The target was a BLUF domain-containing protein from Breoghania.

Target sequence: MGLYQICYRSQIHDHVLHGDMDAEIERTTTRLRRLNRLNGITGALILTDTHIFQLIEGRVETIEDALECAAQDPRHHSIEILSRKAVEYRLFHDSWLYFADLRMDTDRDLPADIAAVMPNPATASVSDVLGLMGHVSGDLAEGHLTNELMLI

Starting minibinder sequence: MSSAEALRKLREIVSLAYQKLSGGNPSDEEFDEFLDELEDLYDEGGDEEDEEFQEVFRTFYIFYSFFMNR

Backbone model:
Amino acid sequence: MGLYQICYRSQIHDHVLHGDMDAEIERTTTRLRRLNRLNGITGALILTDTHIFQLIEGRVETIEDALECAAQDPRHHSIEILSRKAVEYRLFHDSWLYFADLRMDTDRDLPADIAAVMPNPATASVSDVLGLMGHVSGDLAEGHLTNELMLI
Amino acid sequence: MSSAEALRKLREIVSLAYQKLSGGNPSDEEFDEFLDELEDLYDEGGDEEDEEFQEVFRTFYIFYSFFMNR
């Protein structure tokens, strides 16, 4: 069976933004990595001050169910599907969930791929978001630009 | 453990999880305990290519989204 990939962005709900974000991040990433492993899902979650970007890859039935579950998750809203397609390779082949925390990263020179998205996450083009996903996948292989170690 | 035995145990775990989740809002620890059991079975005898195993694990993914308290 072929490999399927969905990339989306969504807005973080205000009550989540004003709560304990670090606790929420810990709980979510820990559980998603475990569930993704059991279901053969690889991908990434990129957190900004106002939006998340998620890319998931796996079997088509599983990826479509994961998207439906995301649509019912009350921690975010306004889900926008940026890409939904069959692919030949996993972009995140070594990661059940690569997590990149890009909140409050305004005091340094940003790599071009991050700078294309971070100032305006709500309106960044599909091409810019997929470019960002490619950038973080490359940094993962080299061990850059993450607040958490990836579990293999 | 045989694949058939592992699948039977997986169905028992999912059935128990469904019963507990339907009866109330499980704590984070209760949900994590079910994940521990599923991962143990996955490691001991899971068949990643078997469609029945895939379907059982996918069912638990769905439980996560419906029955977990936030």

All structures and binding outcomes described here were predicted by modeling the complex, and none was measured.

The first design, p.Leu35Phe + p.Glu39Lys in the binder's second helix, sharply decreased predicted affinity. Binder Leu35 had rested against target Arg34 and Leu35, while Glu39 had formed a salt bridge with that arginine. No reliable complex emerged, perhaps because lysine put like charges together or the ring crowded the site.

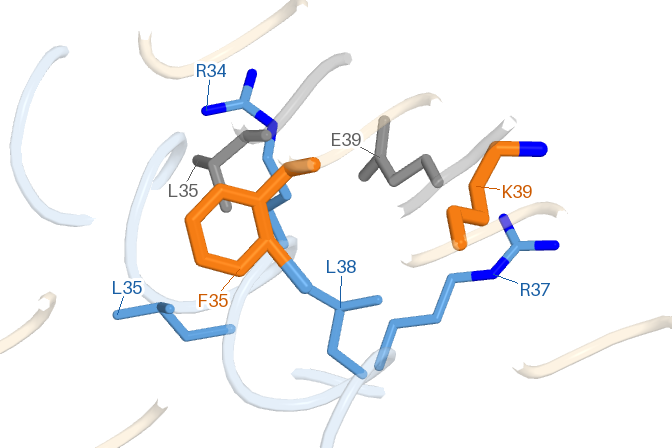
Close-up of p.Leu35Phe + p.Glu39Lys, with old side chains in gray, new ones in orange and target Arg34, Leu35, Arg37 and Leu38 in blue. Only one of the repeated predictions is pictured each time, with dashes for its possible hydrogen bonds; a bond that most other predictions lack is treated as absent in the text.

With p.Glu48Pro + p.Gln54Arg, predicted affinity was essentially unchanged. Loop position 48 made no lasting target contact in either form. In the third helix, Arg54 replaced a hydrogen bond to target Arg59 with a like-charge encounter, possibly offset by a new salt bridge from binder Glu51 to Arg59. The starting design was retained.

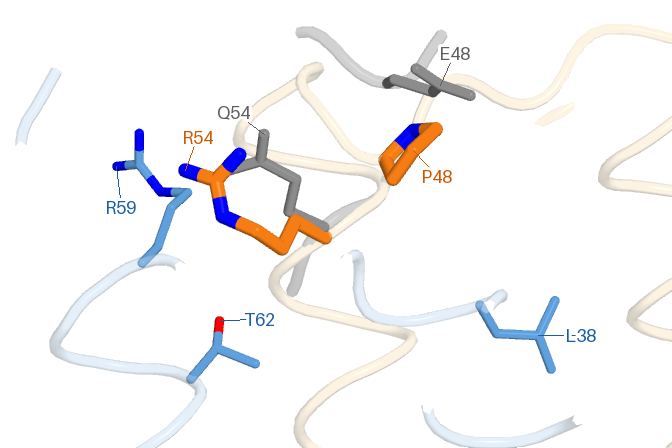
The p.Glu48Pro + p.Gln54Arg design near target Leu38, Arg59 and Thr62.

The model rated p.Leu35Arg + p.Tyr61His much less likely to bind. Tyr61, in the binder's third helix, had nestled among target Leu35, Asn39, Ile41, Ala66 and Cys69 and hydrogen-bonded to Asn36. The variant's placement was uncertain, but histidine would fill less of this site, and arginine might be repelled by target Arg34.

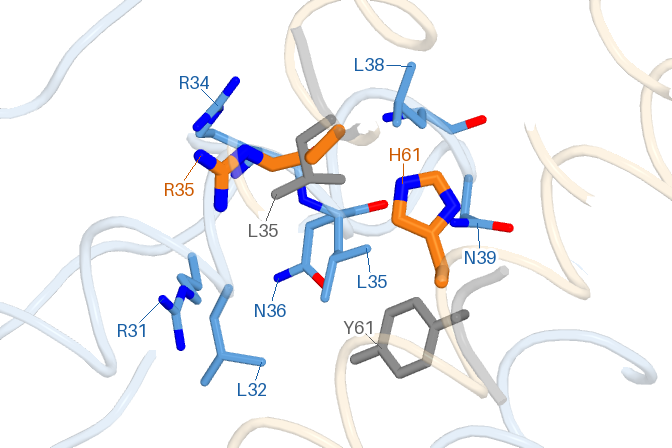
The p.Leu35Arg + p.Tyr61His variant laid onto the earlier pose, near target Arg34, Leu35, Asn36 and Asn39.

The pair p.Leu38Gln + p.Tyr64Glu was predicted to be very harmful. Binder Leu38, in the second helix, had touched target Leu38, and Tyr64, in the third, had lain against target Arg31 and Leu35. Both replacements removed nonpolar surface, which may explain why no dependable pose was found.

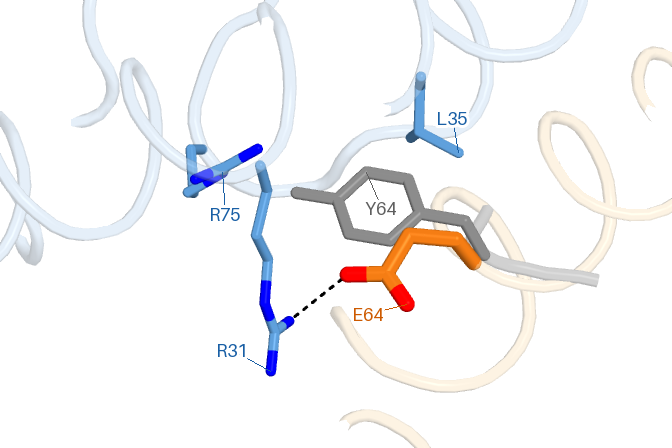
The p.Tyr64Glu mutation beside target Arg31, Leu35 and Arg75.

Predicted affinity fell steeply with p.Asp43Arg + p.Ser65Pro. Binder Asp43, in the second helix, had paired with target Arg37, and Ser65 had contacted target Cys69. The model could not settle on a complex. Charge reversal could have turned attraction into repulsion, and proline, lacking a backbone amide hydrogen, could have distorted the third helix.

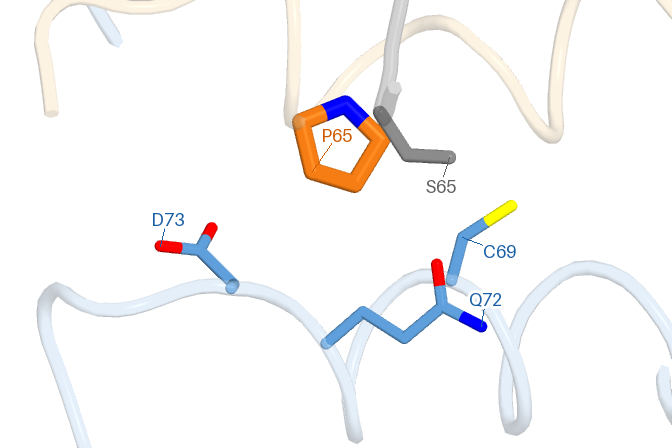
The p.Ser65Pro mutation near target Cys69, Gln72 and Asp73.

Combining p.Glu39Gln + p.Phe57Asn made binding far less likely in the model. Glutamine kept the shape of binder Glu39 without the charge that attracted target Arg34. Asparagine removed a third-helix ring that had covered target Leu38. Either loss could account for the unresolved pose.

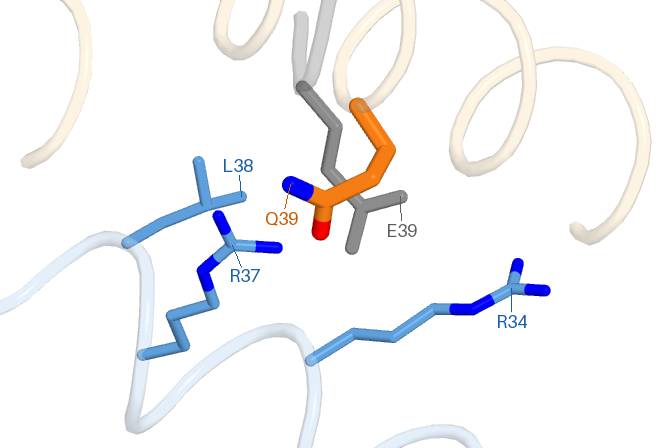
The p.Glu39Gln mutation with target Arg34, Arg37 and Leu38.

For p.Leu35Met + p.Asp43Thr, predicted affinity decreased, and the binder could not be placed with confidence. Methionine preserved the nonpolar character facing target Arg34 and Leu35. Threonine could not maintain the salt bridge to target Arg37 and suits helices poorly, making it the likelier cause.

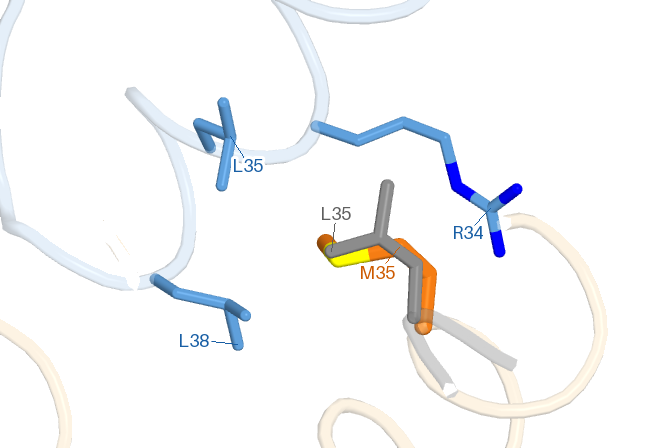
The p.Leu35Met mutation facing target Arg34, Leu35 and Leu38.

The mutations p.Tyr42Trp + p.Met68Leu were predicted to be harmless, though without clear benefit. In the binder's second helix, Trp42 kept the tyrosine's contact with target Leu38 but lost Arg37. In the third, Leu68 reached target Asp73, whereas methionine had only grazed Arg31. Binder Tyr64 gained contact with target Cys69, while binder Arg58 lost a backbone hydrogen bond to target Asn39. These shifts apparently balanced, and the starting sequence remained the best design so far.

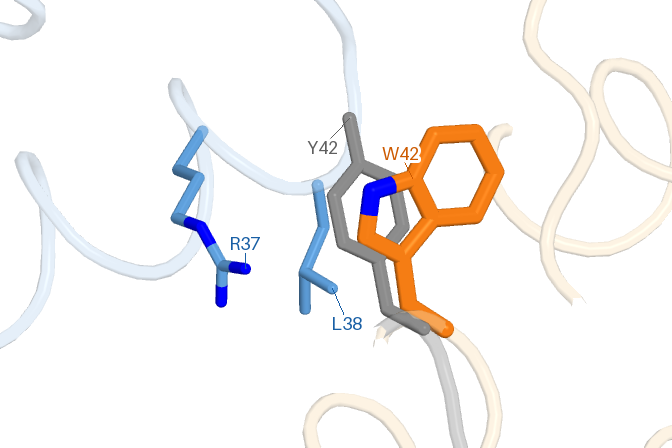
The p.Tyr42Trp mutation beside target Arg37 and Leu38.

A large decrease in predicted affinity followed p.Glu39Leu + p.Arg70Asp. Binder Arg70, at the chain's end, had no persistent target contact. Although no trustworthy pose was available, suspicion fell on position 39, where leucine might still pack against target Leu38 but could not pair with Arg34.

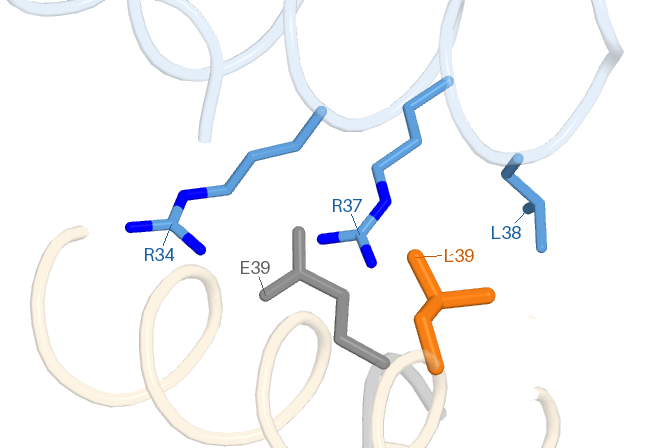
The p.Glu39Leu mutation near target Arg34, Arg37 and Leu38.

By the model, p.Phe57Tyr + p.Arg58Glu was far less likely to bind. Arg58, in the binder's third helix, had lain along target Glu61 and Thr62 and formed a salt bridge with Asp65. Glutamate would bring negative charge to this acidic patch, while Tyr57 added a hydroxyl near nonpolar target Leu38. No convincing complex was obtained.

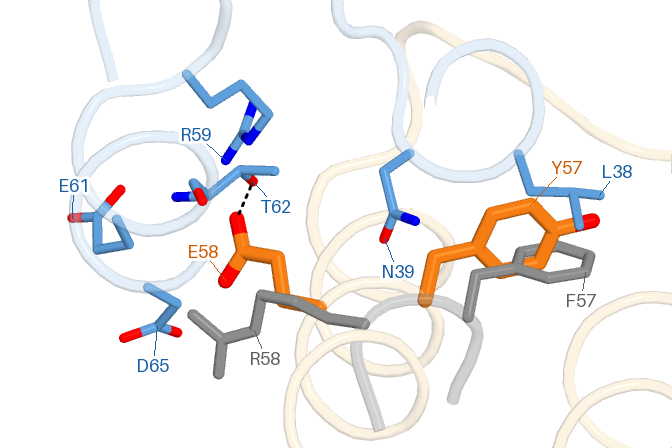
The p.Phe57Tyr + p.Arg58Glu mutations with target Leu38, Glu61, Thr62 and Asp65.

The design p.Glu39Met + p.Phe66Tyr also proved very harmful in prediction, leaving the pose undefined. Phe66, in the binder's third helix, had touched target Gln72, and tyrosine preserved its ring. Methionine, like every earlier replacement of Glu39, removed the negative charge facing target Arg34. That pattern suggested the charge mattered, although it was never tested alone.

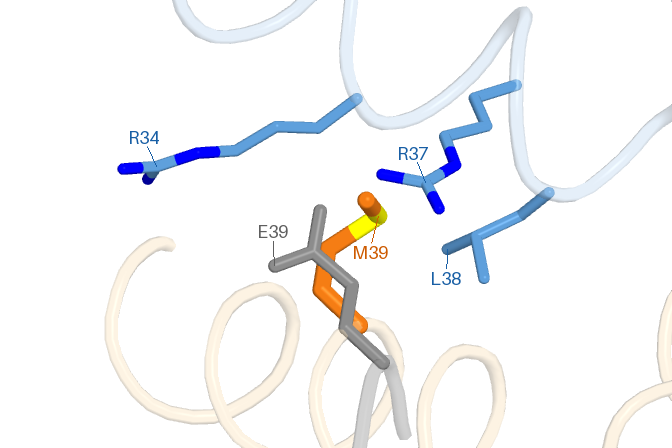
The p.Glu39Met mutation alongside target Arg34, Arg37 and Leu38.

Introducing p.Phe31Trp + p.Leu38Lys into the second helix greatly decreased predicted affinity. Binder Phe31 had leaned on target Arg31, and binder Leu38 on target Leu38. Without a credible pose the cause stayed uncertain, but tryptophan added bulk, and lysine, like glutamine before it, made a nonpolar contact site polar.

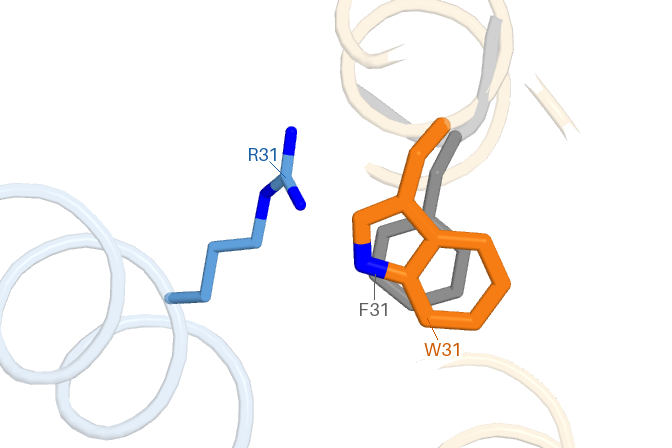
The p.Phe31Trp mutation next to target Arg31.

With p.Leu35Met + p.Met68Ile, predicted affinity increased. Binder Met35 kept leucine's contacts with target Arg34 and Leu35, while Ile68 settled against the target's loop at Asp73 and Pro74. Binder Tyr64 also reached target Leu32 and Cys69. The added packing seemingly outweighed losses that included the salt bridge from binder Asp32 to target Arg34. Tolerance of Met35 here further implicated Thr43 in the earlier decrease. This became the best design so far, with both mutations carried forward.

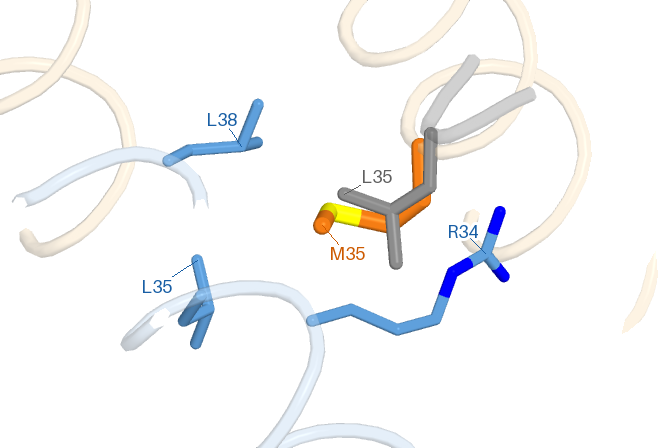
The p.Leu35Met mutation against target Arg34, Leu35 and Leu38.

On this background, p.Tyr42Glu + p.Tyr61His made binding much less likely by the model, with no well-defined complex. Binder Tyr42 had covered target Arg37 and Leu38. Glutamate might attract the arginine but offered no ring for packing, while histidine again shortened the side chain that had filled the site around target Ile41 and Ala66.

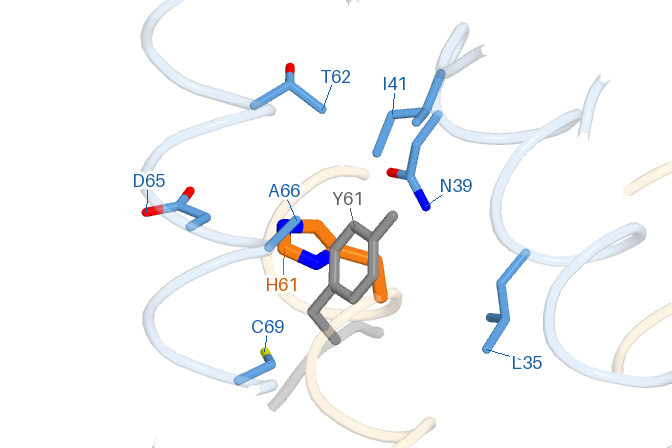
The p.Tyr61His mutation among target Leu35, Asn39, Ile41, Ala66 and Cys69.

The combination p.Asp28Trp + p.Ile62Arg was predicted to be very helpful. In the binder's second helix, Trp28 gave up aspartate's salt bridge with target Arg31 but still packed against it, as broad rings often do with arginine. In the third, Ile62 had made no stable target contact, whereas Arg62 formed a salt bridge with target Asp65. Either mutation could have driven the gain, and both were kept in the new best design so far.

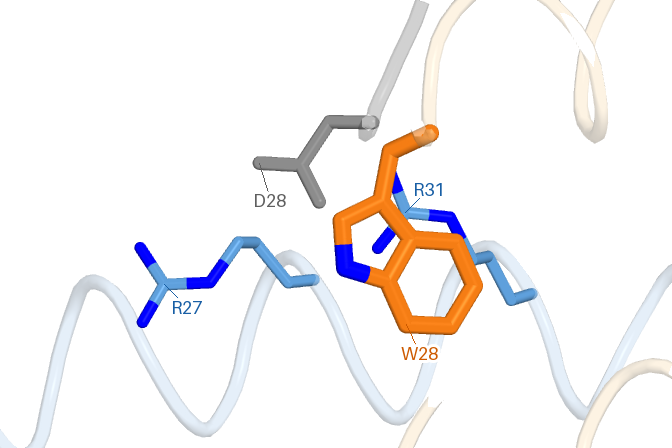
The p.Asp28Trp mutation with target Arg27 and Arg31.

Predicted affinity dropped sharply with p.Trp28Glu + p.Tyr61Phe. Binder Glu28 restored a salt bridge to target Arg31 at the expense of ring packing. Phe61 retained tyrosine's packing partners but lacked the hydroxyl to hydrogen-bond with target Asn36. The bridge from binder Arg62 to target Asp65 also vanished, so the decrease could not be assigned to one loss.

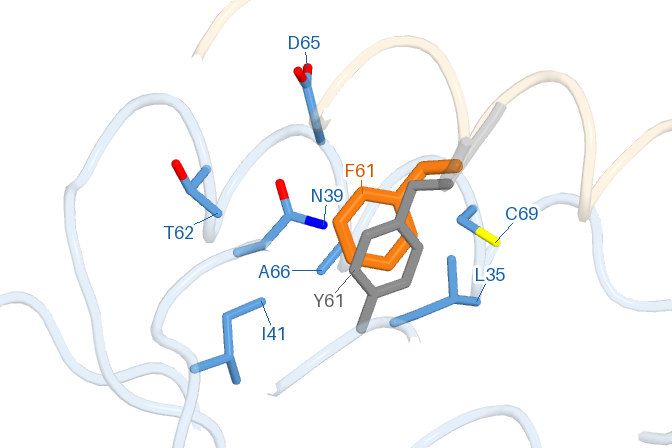
The p.Tyr61Phe mutation surrounded by target Leu35, Asn39, Ile41, Asp65, Ala66 and Cys69.

The model judged p.Phe57Val + p.Tyr64Asn far less likely to bind and found no secure placement. Binder Phe57 had covered target Leu38, while Tyr64 by now touched target Arg31, Leu32, Leu35 and Cys69 and hydrogen-bonded to Arg75. The smaller replacements probably could not span these surfaces.

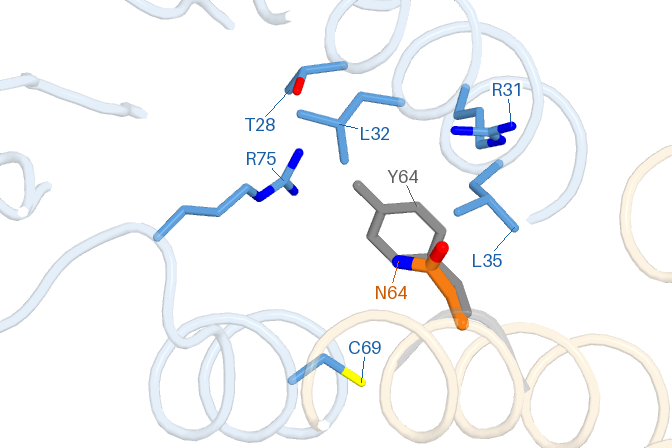
The p.Tyr64Asn mutation near target Arg31, Leu32, Leu35, Cys69 and Arg75.

For p.Gln54Tyr + p.Tyr64Phe, predicted affinity decreased greatly. Binder Tyr54 stayed against target Arg59 and added a hydrogen bond to Thr62, though binder Arg58 lost contact with that threonine. Phe64 kept its nonpolar partners but lost target Arg31 and the hydrogen bond to Arg75. The hydroxyl of Tyr64 may therefore have mattered, although disruption by Tyr54 could not be excluded.

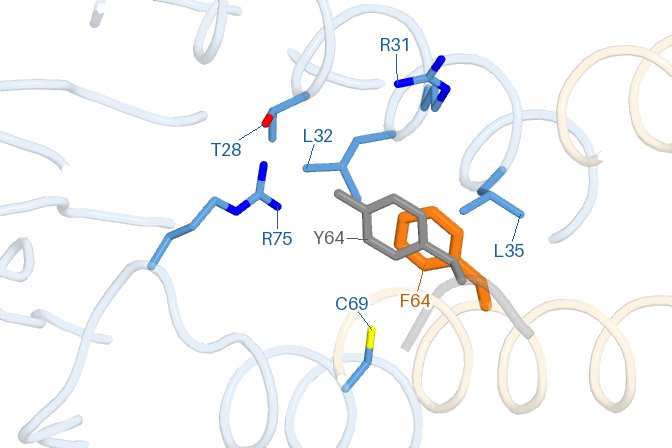
The p.Tyr64Phe mutation beside target Arg31, Leu32, Leu35, Cys69 and Arg75.

The best design overall carried p.Asp28Trp + p.Leu35Met + p.Ile62Arg + p.Met68Ile. It had a confidently modeled interface and was predicted to be far more likely to bind than the starting design.

Final sequence: MSSAEALRKLREIVSLAYQKLSGGNPSWEEFDEFMDELEDLYDEGGDEEDEEFQEVFRTFYRFYSFFINR

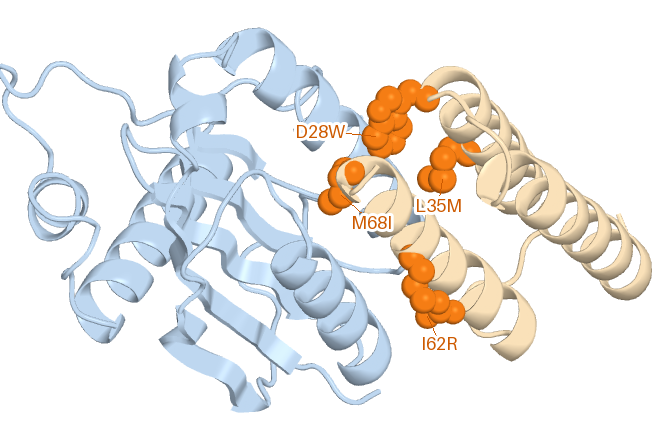
The final complex, with the target in pale blue, the binder in pale orange and side chains differing from the start as orange spheres.

Because mutations came in pairs, the preferences at single positions remained inferences. The predictions favored a binder whose second helix met the target's arginine-rich helix with acids at 32, 36, 39 and 43, facing Arg31, Arg34 and Arg37, and with rings at 28 and 31 against Arg31. Target Leu35 and Leu38 were best covered by methionine or leucine at binder 35, leucine at 38, an aromatic residue at 42 and phenylalanine at 57.

On the third helix, the predictions favored tyrosines at 61 and 64, which combined broad packing with hydrogen bonds to target Asn36 and Arg75. They also favored arginines at 58 and 62 opposite target Asp65, and isoleucine at 68 against Asp73 and Pro74. The changes they suggested avoiding were removing or reversing the charges at binder 39, 43 and 58, making the leucine-facing positions polar, putting proline in the third helix, and stripping the ring or hydroxyl from Tyr61 or Tyr64.